# Variants of a nanobody against the Enterococcus penicillinase repressor

Target, the penicillinase repressor from Enterococcus: MRSLTRKELEILSVFWKNPTKELYVKDVIQSATKLNKNTVPVVIKKLADEGFLKPSSVQKVGKTFAQYYLANVSEDEYIASQFSRKGRQNLFAAFIQKDAKKEELEDLAELLQKKLEQLNEE

Starting nanobody, numbered sequentially along the chain: EVQLVESGGGLVQPGGSLRLSCAASGFTFGLLSIIGWVRRAPGKGEELVAPILVFIGLTSYADSVKGRFTISADISKNTAYLQMNSLRVEDTAVYYCARLIFDVYTGSFGVDYWGQGTLVTVSS

Structure prediction before any mutation:
């Protein structure tokens, strides 16, 4: 997964704030106030063509049919893709050692147990 | 001359299925080609059912048909298709194949060329 530019990340972040809410160009322009309004539509099209956004619905607006989108790549998926496997393992280890609370560790232990059981049955 | 010729319309019972075809001539599906199906029912306006960017297979759907209709294209046959499943009475309309233009700045499709239309009637 390629690294996104600052402009691309700002736009994709608008979708990540409400990942179930589909948006069209005008909605994103209103939220991405730091970007030039003529840049936003072009970047949305590029992100959709490359699979970071997915088309979700089309609705009539005036005489034309507006394209609505959803994020196709979650924020977590994108961030994880920017690290090597070793880097992702190191980040996870640091979370466990320095930041994770007991309840979070208990939840992770249950998830790991379930995953290992699945792999043993394959 | 650009032509879009629809086929596959007809009478079908609710819950049934139909497959529409749209054969294009006068142009060949290219990298940027967009084909779609627009329907018009009596007393209702136009509804873009589904566009497809034919080379990359990128599709979207009107909310009214999501999960029931599937648009596809066969580039080698210069033909687009609309598979319509779980048909309802409210799907009764004239279905037009259309060549679309996408305006990046408005984020919207406009119709460049219309087909002749094929009637789909869903009734008992």
């Amino acid at each position: 997964m390629r690294s996104l530019t600052r402009k691309e990340l700002e736009i994709l972040s608008v979708f990540w704030k409400n990942p179930t809410k589909e948006l069209y160009v005008k909605d994103v322009i209103q939220s991405a106030t730091k970007l030039n309004k003529n840049t936003v539509p072009v970047v949305i099209k590029k992100l959709a063509d490359e699979g970071f956004l997915k088309p979700s619905s089309v609705q009539k607006v005036g005489k034309t049919f507006a394209q609505y989108y959803l994020a196709n790549v979650s924020e977590d998926e994108y961030i994880a893709s920017q690290f090597s496997r070793k880097g992702r393992q190191n980040l996870f280890a640091a979370f466990i050692q320095k930041d994770a609370k007991k309840e979070e560790l208990e939840d992770l232990a249950e998830l790991l147990q379930k995953k290992l059981e699945q792999l043993n049955e394959e | 001359e650009v032509q879009l010729v629809e086929s596959g319309g007809g009478l079908v019972q609710p819950g049934g299925s139909l497959r529409l075809s749209c054969a294009a001539s006068g142009f060949t599906f290219g990298l940027l080609s967009i084909i779609g199906w627009v329907r018009r029912a009596p007393g209702k306006g136009e509804e873009l059912v589904a566009p497809i960017l034919v080379f990359i297979g990128l599709t979207s759907y009107a909310d009214s048909v999501k999960g029931r209709f599937t648009i596809s294209a066969d580039i080698s046959k210069n033909t687009a298709y609309l598979q319509m499943n779980s048909l309802r009475v409210e799907d009764t309309a004239v279905y037009y194949c259309a060549r679309l233009i996408f305006d990046v700045y408005t984020g919207s499709f406009g119709v460049d060329y219309w087909g002749q239309g094929t009637l789909v009637t869903v009734s008992s």

All structures and binding outcomes here are computed predictions, and none comes from an experiment.

## Step 1: V111F

If V111F is built into the starting nanobody, the target is predicted to find it a far looser partner. The binder's V111, in CDR3, has no consistent contact with the target, yet with phenylalanine there the complex cannot be placed reliably. The larger ring may disturb the loop's shape, and the starting design remains the baseline.

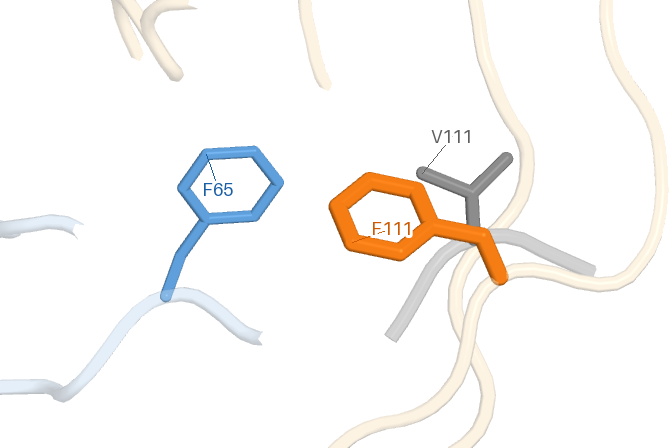
V111F overlaid on the baseline pose near target F65, with the old side chain gray, the new one orange and the target blue. These views use one predicted model apiece and draw its polar contacts as dashes; a bond that most other predictions lack is treated as absent in the text.

## Step 2: S108N

The S108N variant shows improved predicted binding. Serine at this CDR3 position only grazes the target's T64, F65 and A66, whereas asparagine rests against that strand and hydrogen-bonds to T64. Its longer reach plausibly helps here, although the binder's Y105 loses contact with target P41. S108N joins the baseline.

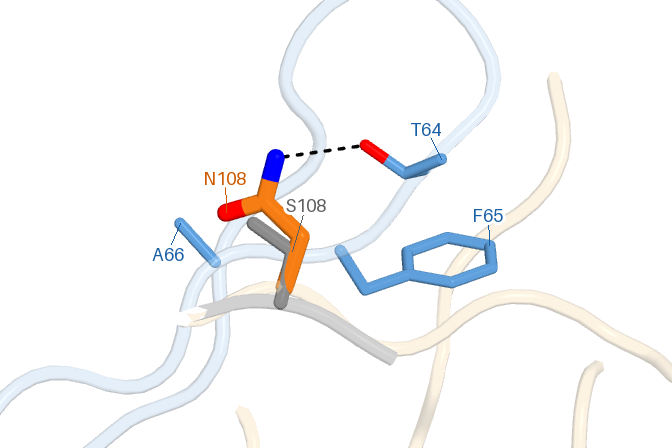
S108N beside target T64, F65 and A66.

## Step 3: I56F+V104A+N108F+G110E

What I56F+V104A+N108F+G110E does, basically, is cut predicted binding sharply. In the baseline, V104 sits against the target's helical P41, V42 and K45, and N108 bonds to target T64. The binder's I56 and G110 merely brush target D49 and T64, respectively. The variant has no dependable bound arrangement, and no single change can be blamed.

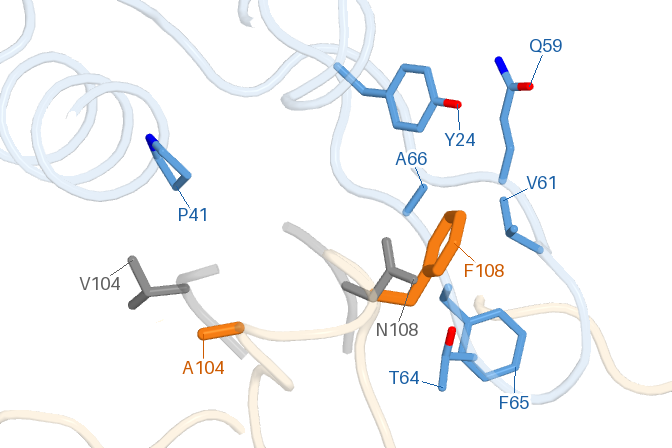
N108F and V104A overlaid on the baseline pose, with target residues including P41, T64, F65 and A66.

## Step 4: G110N

After G110N, modelled binding deteriorates severely. This CDR3 glycine scarcely reaches target T64, and with asparagine the nanobody finds no convincing position on the target. So faint a contact does not explain so large a loss, and glycine stays.

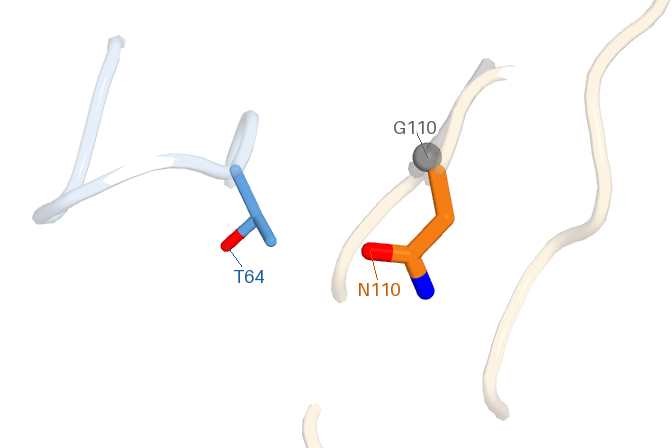
G110N next to target T64.

## Step 5: F102W

Assuming the binder acquires F102W, the complex is expected to be much less stable. F102, in CDR3, lies against the target's K45, while the tryptophan variant cannot be docked with confidence. Both side chains are aromatic, so the bulkier indole may simply fit this space poorly.

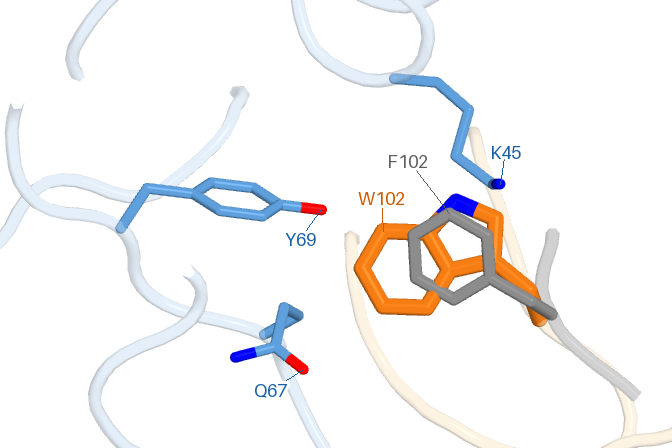
F102W overlaid on the baseline pose, with target K45, Q67 and Y69.

## Step 6: L53E

L53E, compared with the baseline, is predicted to enhance affinity greatly. Leucine at this CDR2 position hardly engages the target's K45 and D49. Glutamate forms a salt bridge with K45, and the binder's S60 also gains contact with target S56. The new carboxylate lies near the similarly charged D49, but pairing with the lysine apparently outweighs that repulsion. The baseline now carries L53E+S108N.

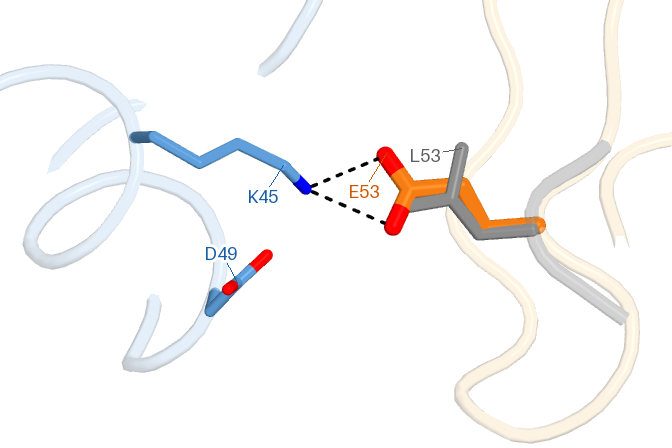
L53E beside target K45 and D49.

## Step 7: N108S

With N108S engineered in, the target is predicted to find the nanobody an essentially unchanged partner. In this baseline N108 hydrogen-bonds to target Y24 and T64 and lies along F65 and A66. Serine keeps only glancing contacts, and the backbone bond from the binder's T106 to Y24 disappears. Asparagine's earlier advantage seems to fade once E53 is present, but the baseline keeps it.

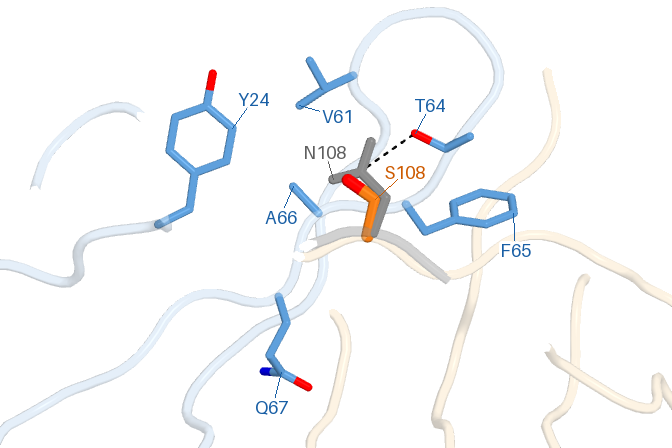
N108S with target Y24, V61 and T64 through Q67.

## Step 8: N108A

The N108A variant shows reduced binding in the prediction and is set aside. Alanine gives up the hydrogen bonds to target Y24 and T64 and only skims the neighboring strand. Serine loses much the same contacts without penalty, so its hydroxyl may matter, though the contacts do not account for the difference.

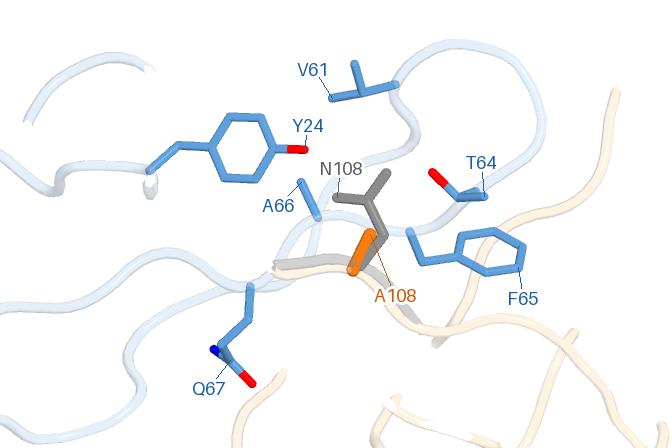
N108A with target Y24, V61 and T64 through Q67.

## Step 9: G110N

What G110N does on the present baseline is leave predicted binding about where it was. Asparagine, like glycine, only brushes target T64, and it is not adopted. The sole difference from step 4 is L53E, which suggests that an interface anchored by the added salt bridge can absorb a change the earlier one cannot.

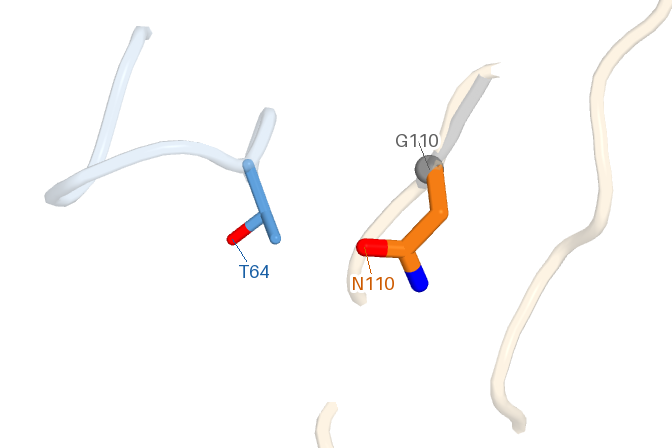
G110N near target T64.

## Step 10: T106R

Computed binding after T106R remains comparable. This CDR3 residue hydrogen-bonds to target Y24 through its backbone, which arginine does just as threonine does, probably explaining the tolerance. The binder's S60 loses contact with target S56 at no evident cost, and the baseline keeps threonine.

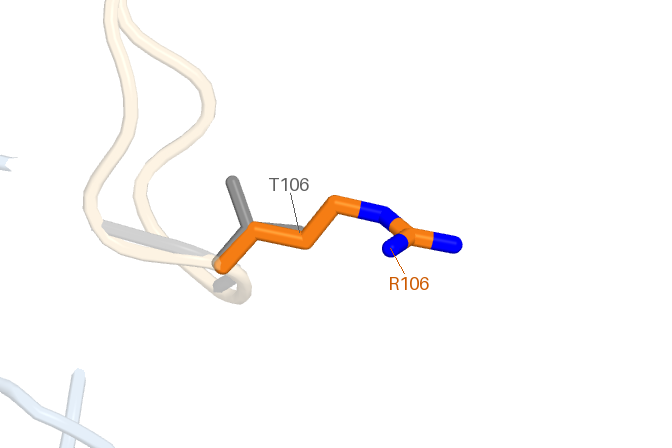
T106R, with no target residue close enough to be drawn.

## Step 11: N108M

Should the binder acquire N108M, the modelled complex is about as stable as before. Methionine trades the hydrogen bonds to target Y24 and T64 for packing across V61, T64, F65 and A66. Elsewhere, binder E46 gains a backbone hydrogen bond with target K60, binder S60 shifts from target S56 to S57, and binder T106 loses its bond to Y24. Gains and losses appear to cancel, and asparagine stays.

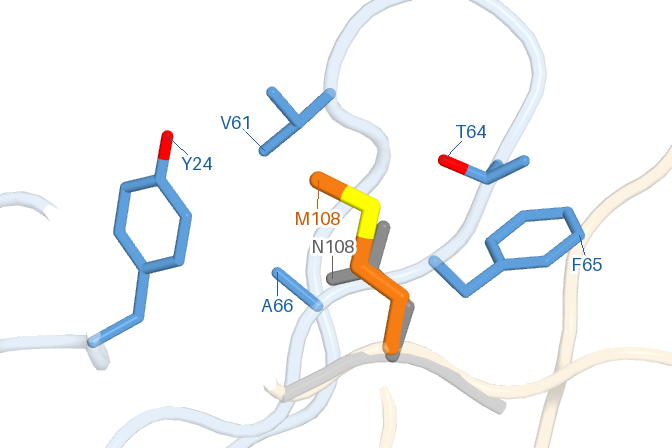
N108M among target Y24, V61, T64, F65 and A66.

## Step 12: P51R+E53L+V104P+V111F

P51R+E53L+V104P+V111F is predicted to reduce affinity drastically relative to the baseline, leaving no trustworthy model of the complex. The set removes the salt bridge to target K45, replaces the proline resting on target V58, and puts proline where valine meets the target's helix. It also repeats V111F, damaging alone in step 1. Several causes are plausible, and their shares cannot be separated.

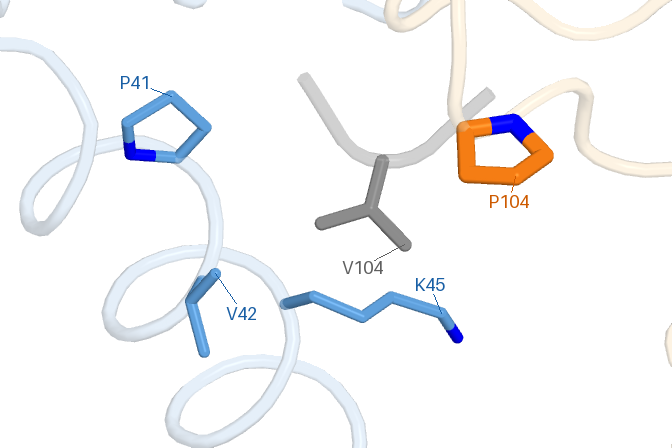
V104P overlaid on the baseline pose, with target P41, V42 and K45.

## Step 13: V104Y+T106D+G107A+N108S

If V104Y+T106D+G107A+N108S is introduced, the target is expected to find the nanobody a much looser partner. Y104 still meets target K45 but loses valine's contacts with P41 and V42. D106 and A107 preserve the backbone bonds to target Y24 and Q67, A107 adds contact with target V25, and S108 retains only the bond to target T64.

Packing also lapses between binder F102 and target Q67, binder Y105 and target V42, and binder S60 and target S56. CDR3 seems less well seated on the helix, although no individual change is isolated as the cause.

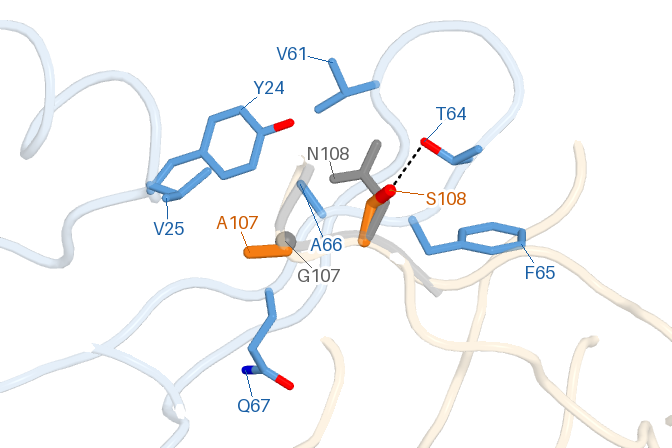
N108S and G107A with target Y24, V25, V61 and T64 through Q67.

## Step 14: L31I+V104P+Y105D+N108S

The L31I+V104P+Y105D+N108S variant shows greatly reduced predicted binding, with no well-defined placement on the target. L31, in CDR1, has no persistent target contact, and N108S alone is tolerated. Suspicion therefore falls on replacing V104 and Y105, which together cover target N38, P41, V42 and K45. Proline constrains the backbone and aspartate puts a charge in place of an aromatic ring, but neither is tested alone.

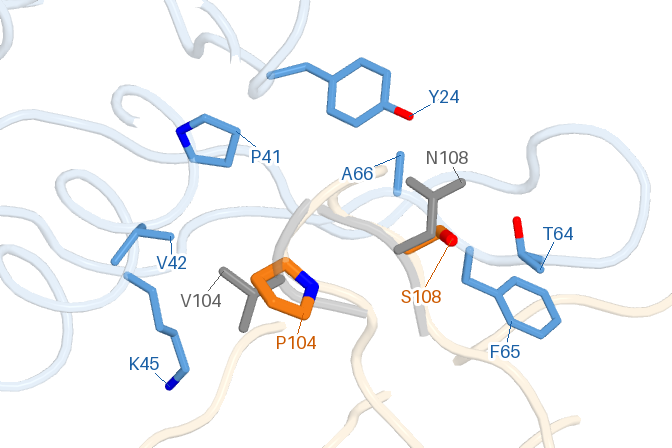
N108S and V104P overlaid on the baseline pose, with target residues including Y24, P41, V42, K45 and T64.

## Step 15: N108E

In essence, N108E leaves predicted binding as it was. Glutamate reproduces asparagine's hydrogen bonds to target Y24 and T64 and its packing along F65 and A66, while binder S60 slips off target S56. The site evidently accommodates a negative charge, but the baseline is unchanged.

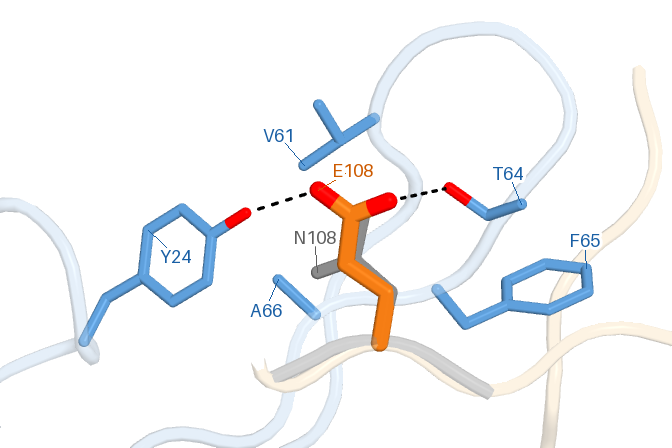
N108E among target Y24, V61, T64, F65 and A66.

## Step 16: L32K+T106V+N108S+G110N

After L32K+T106V+N108S+G110N, modelled binding improves, and all four changes enter the baseline. Position 32, in CDR1, makes no lasting target contact as either leucine or lysine. V106 keeps the backbone bond to target Y24, S108 keeps only the bond to target T64, and N110 just grazes that threonine. Binder S60 again loses target S56.

These contacts do not explain the gain. N108S and G110N are each neutral alone on the same baseline, and the other two are never isolated, so the credit belongs to the combination.

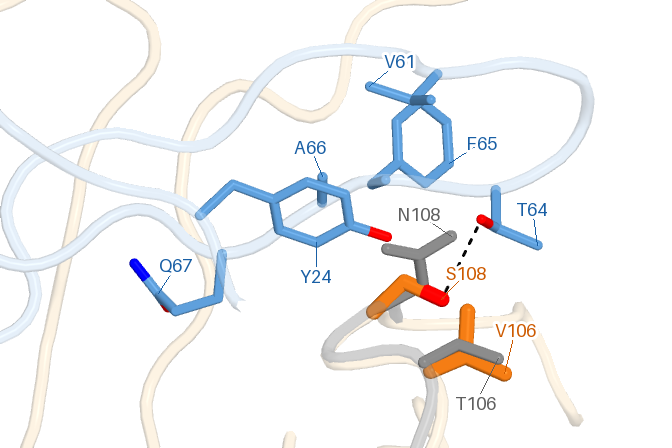
N108S and T106V with target Y24, V61 and T64 through Q67.

## Step 17: F109S

Assuming the binder takes on F109S, the complex is predicted to be far less stable. F109, in CDR3, lies against target V58 and Q67 and pairs backbone to backbone with F65. Serine preserves the backbone bond but loses the packing. Binder F102 also parts from target Q67, and binder V104 from target V42, suggesting that the ring both fills this surface and steadies the loop. Phenylalanine stays.

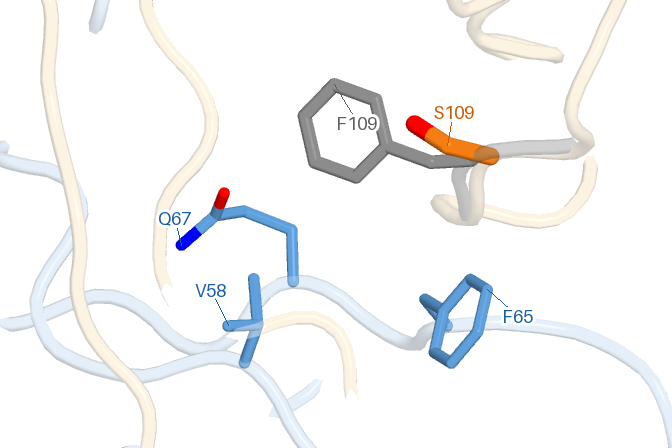
F109S beside target V58, F65 and Q67.

## Step 18: S108T

S108T, compared with the baseline, is predicted to preserve affinity. Threonine loses serine's hydrogen bond to target T64 but settles against Y24, T64, F65 and A66. The added packing seems to be an even exchange for the bond, and serine is retained.

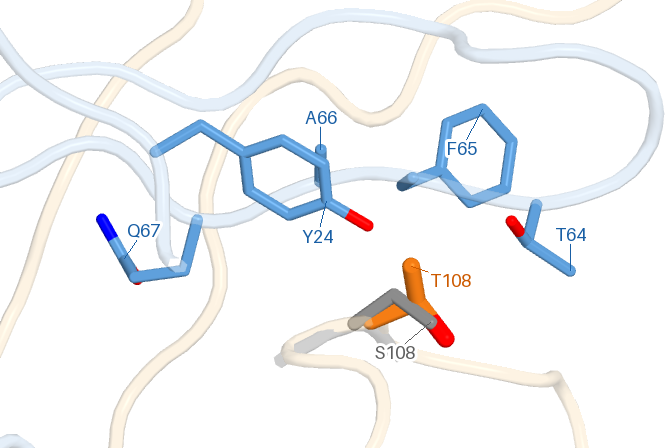
S108T with target Y24 and T64 through Q67.

## The best design and what the target favors

The best design is the baseline from step 16. It differs from the start by L32K+L53E+T106V+G110N and is predicted to bind far better, with a confidently modelled interface.

Its sequence: EVQLVESGGGLVQPGGSLRLSCAASGFTFGLKSIIGWVRRAPGKGEELVAPIEVFIGLTSYADSVKGRFTISADISKNTAYLQMNSLRVEDTAVYYCARLIFDVYVGSFNVDYWGQGTLVTVSS

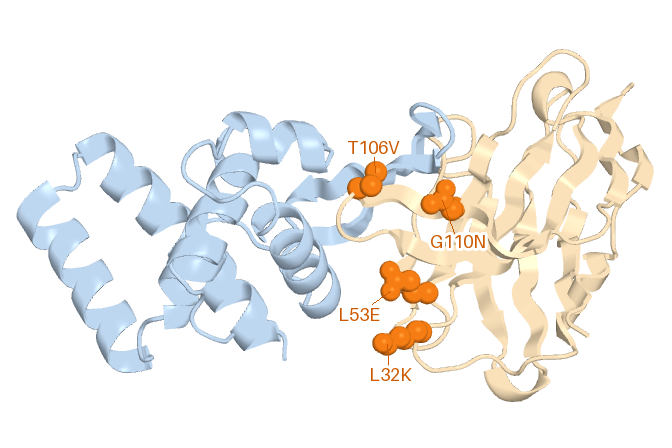
The whole final complex, with the target pale blue, the binder pale orange and side chains that differ from the start as orange spheres.

The predictions favor a binder that engages both the target's strands and the helix bearing K45. Along the strands, binder Y61, G107 and F109 make backbone pairs with target V58, Q67 and F65, respectively. Binder L48 and P51 cover target V58, binder L58 and S60 meet target P55, and binder E46 forms a salt bridge with target K60. Of these positions only 109 is varied alone, and it strongly favors a large hydrophobic ring over serine.

At the helix, the clearest predicted gain comes from glutamate at binder position 53, opposite target K45. Phenylalanine suits position 102 better than tryptophan. A compact hydrophobic V104 and an aromatic Y105 look worth keeping, though that evidence comes only from combined changes.

Binder position 106 works through its backbone and accepts varied side chains. Position 108 tolerates serine, threonine, asparagine, glutamate and methionine, while alanine fares worse. Asparagine at 110 is tolerated only in the designs carrying E53. Above all, the predictions argue against giving up the K45 salt bridge, stripping the ring from binder position 109, or adding bulk at 102 or 111.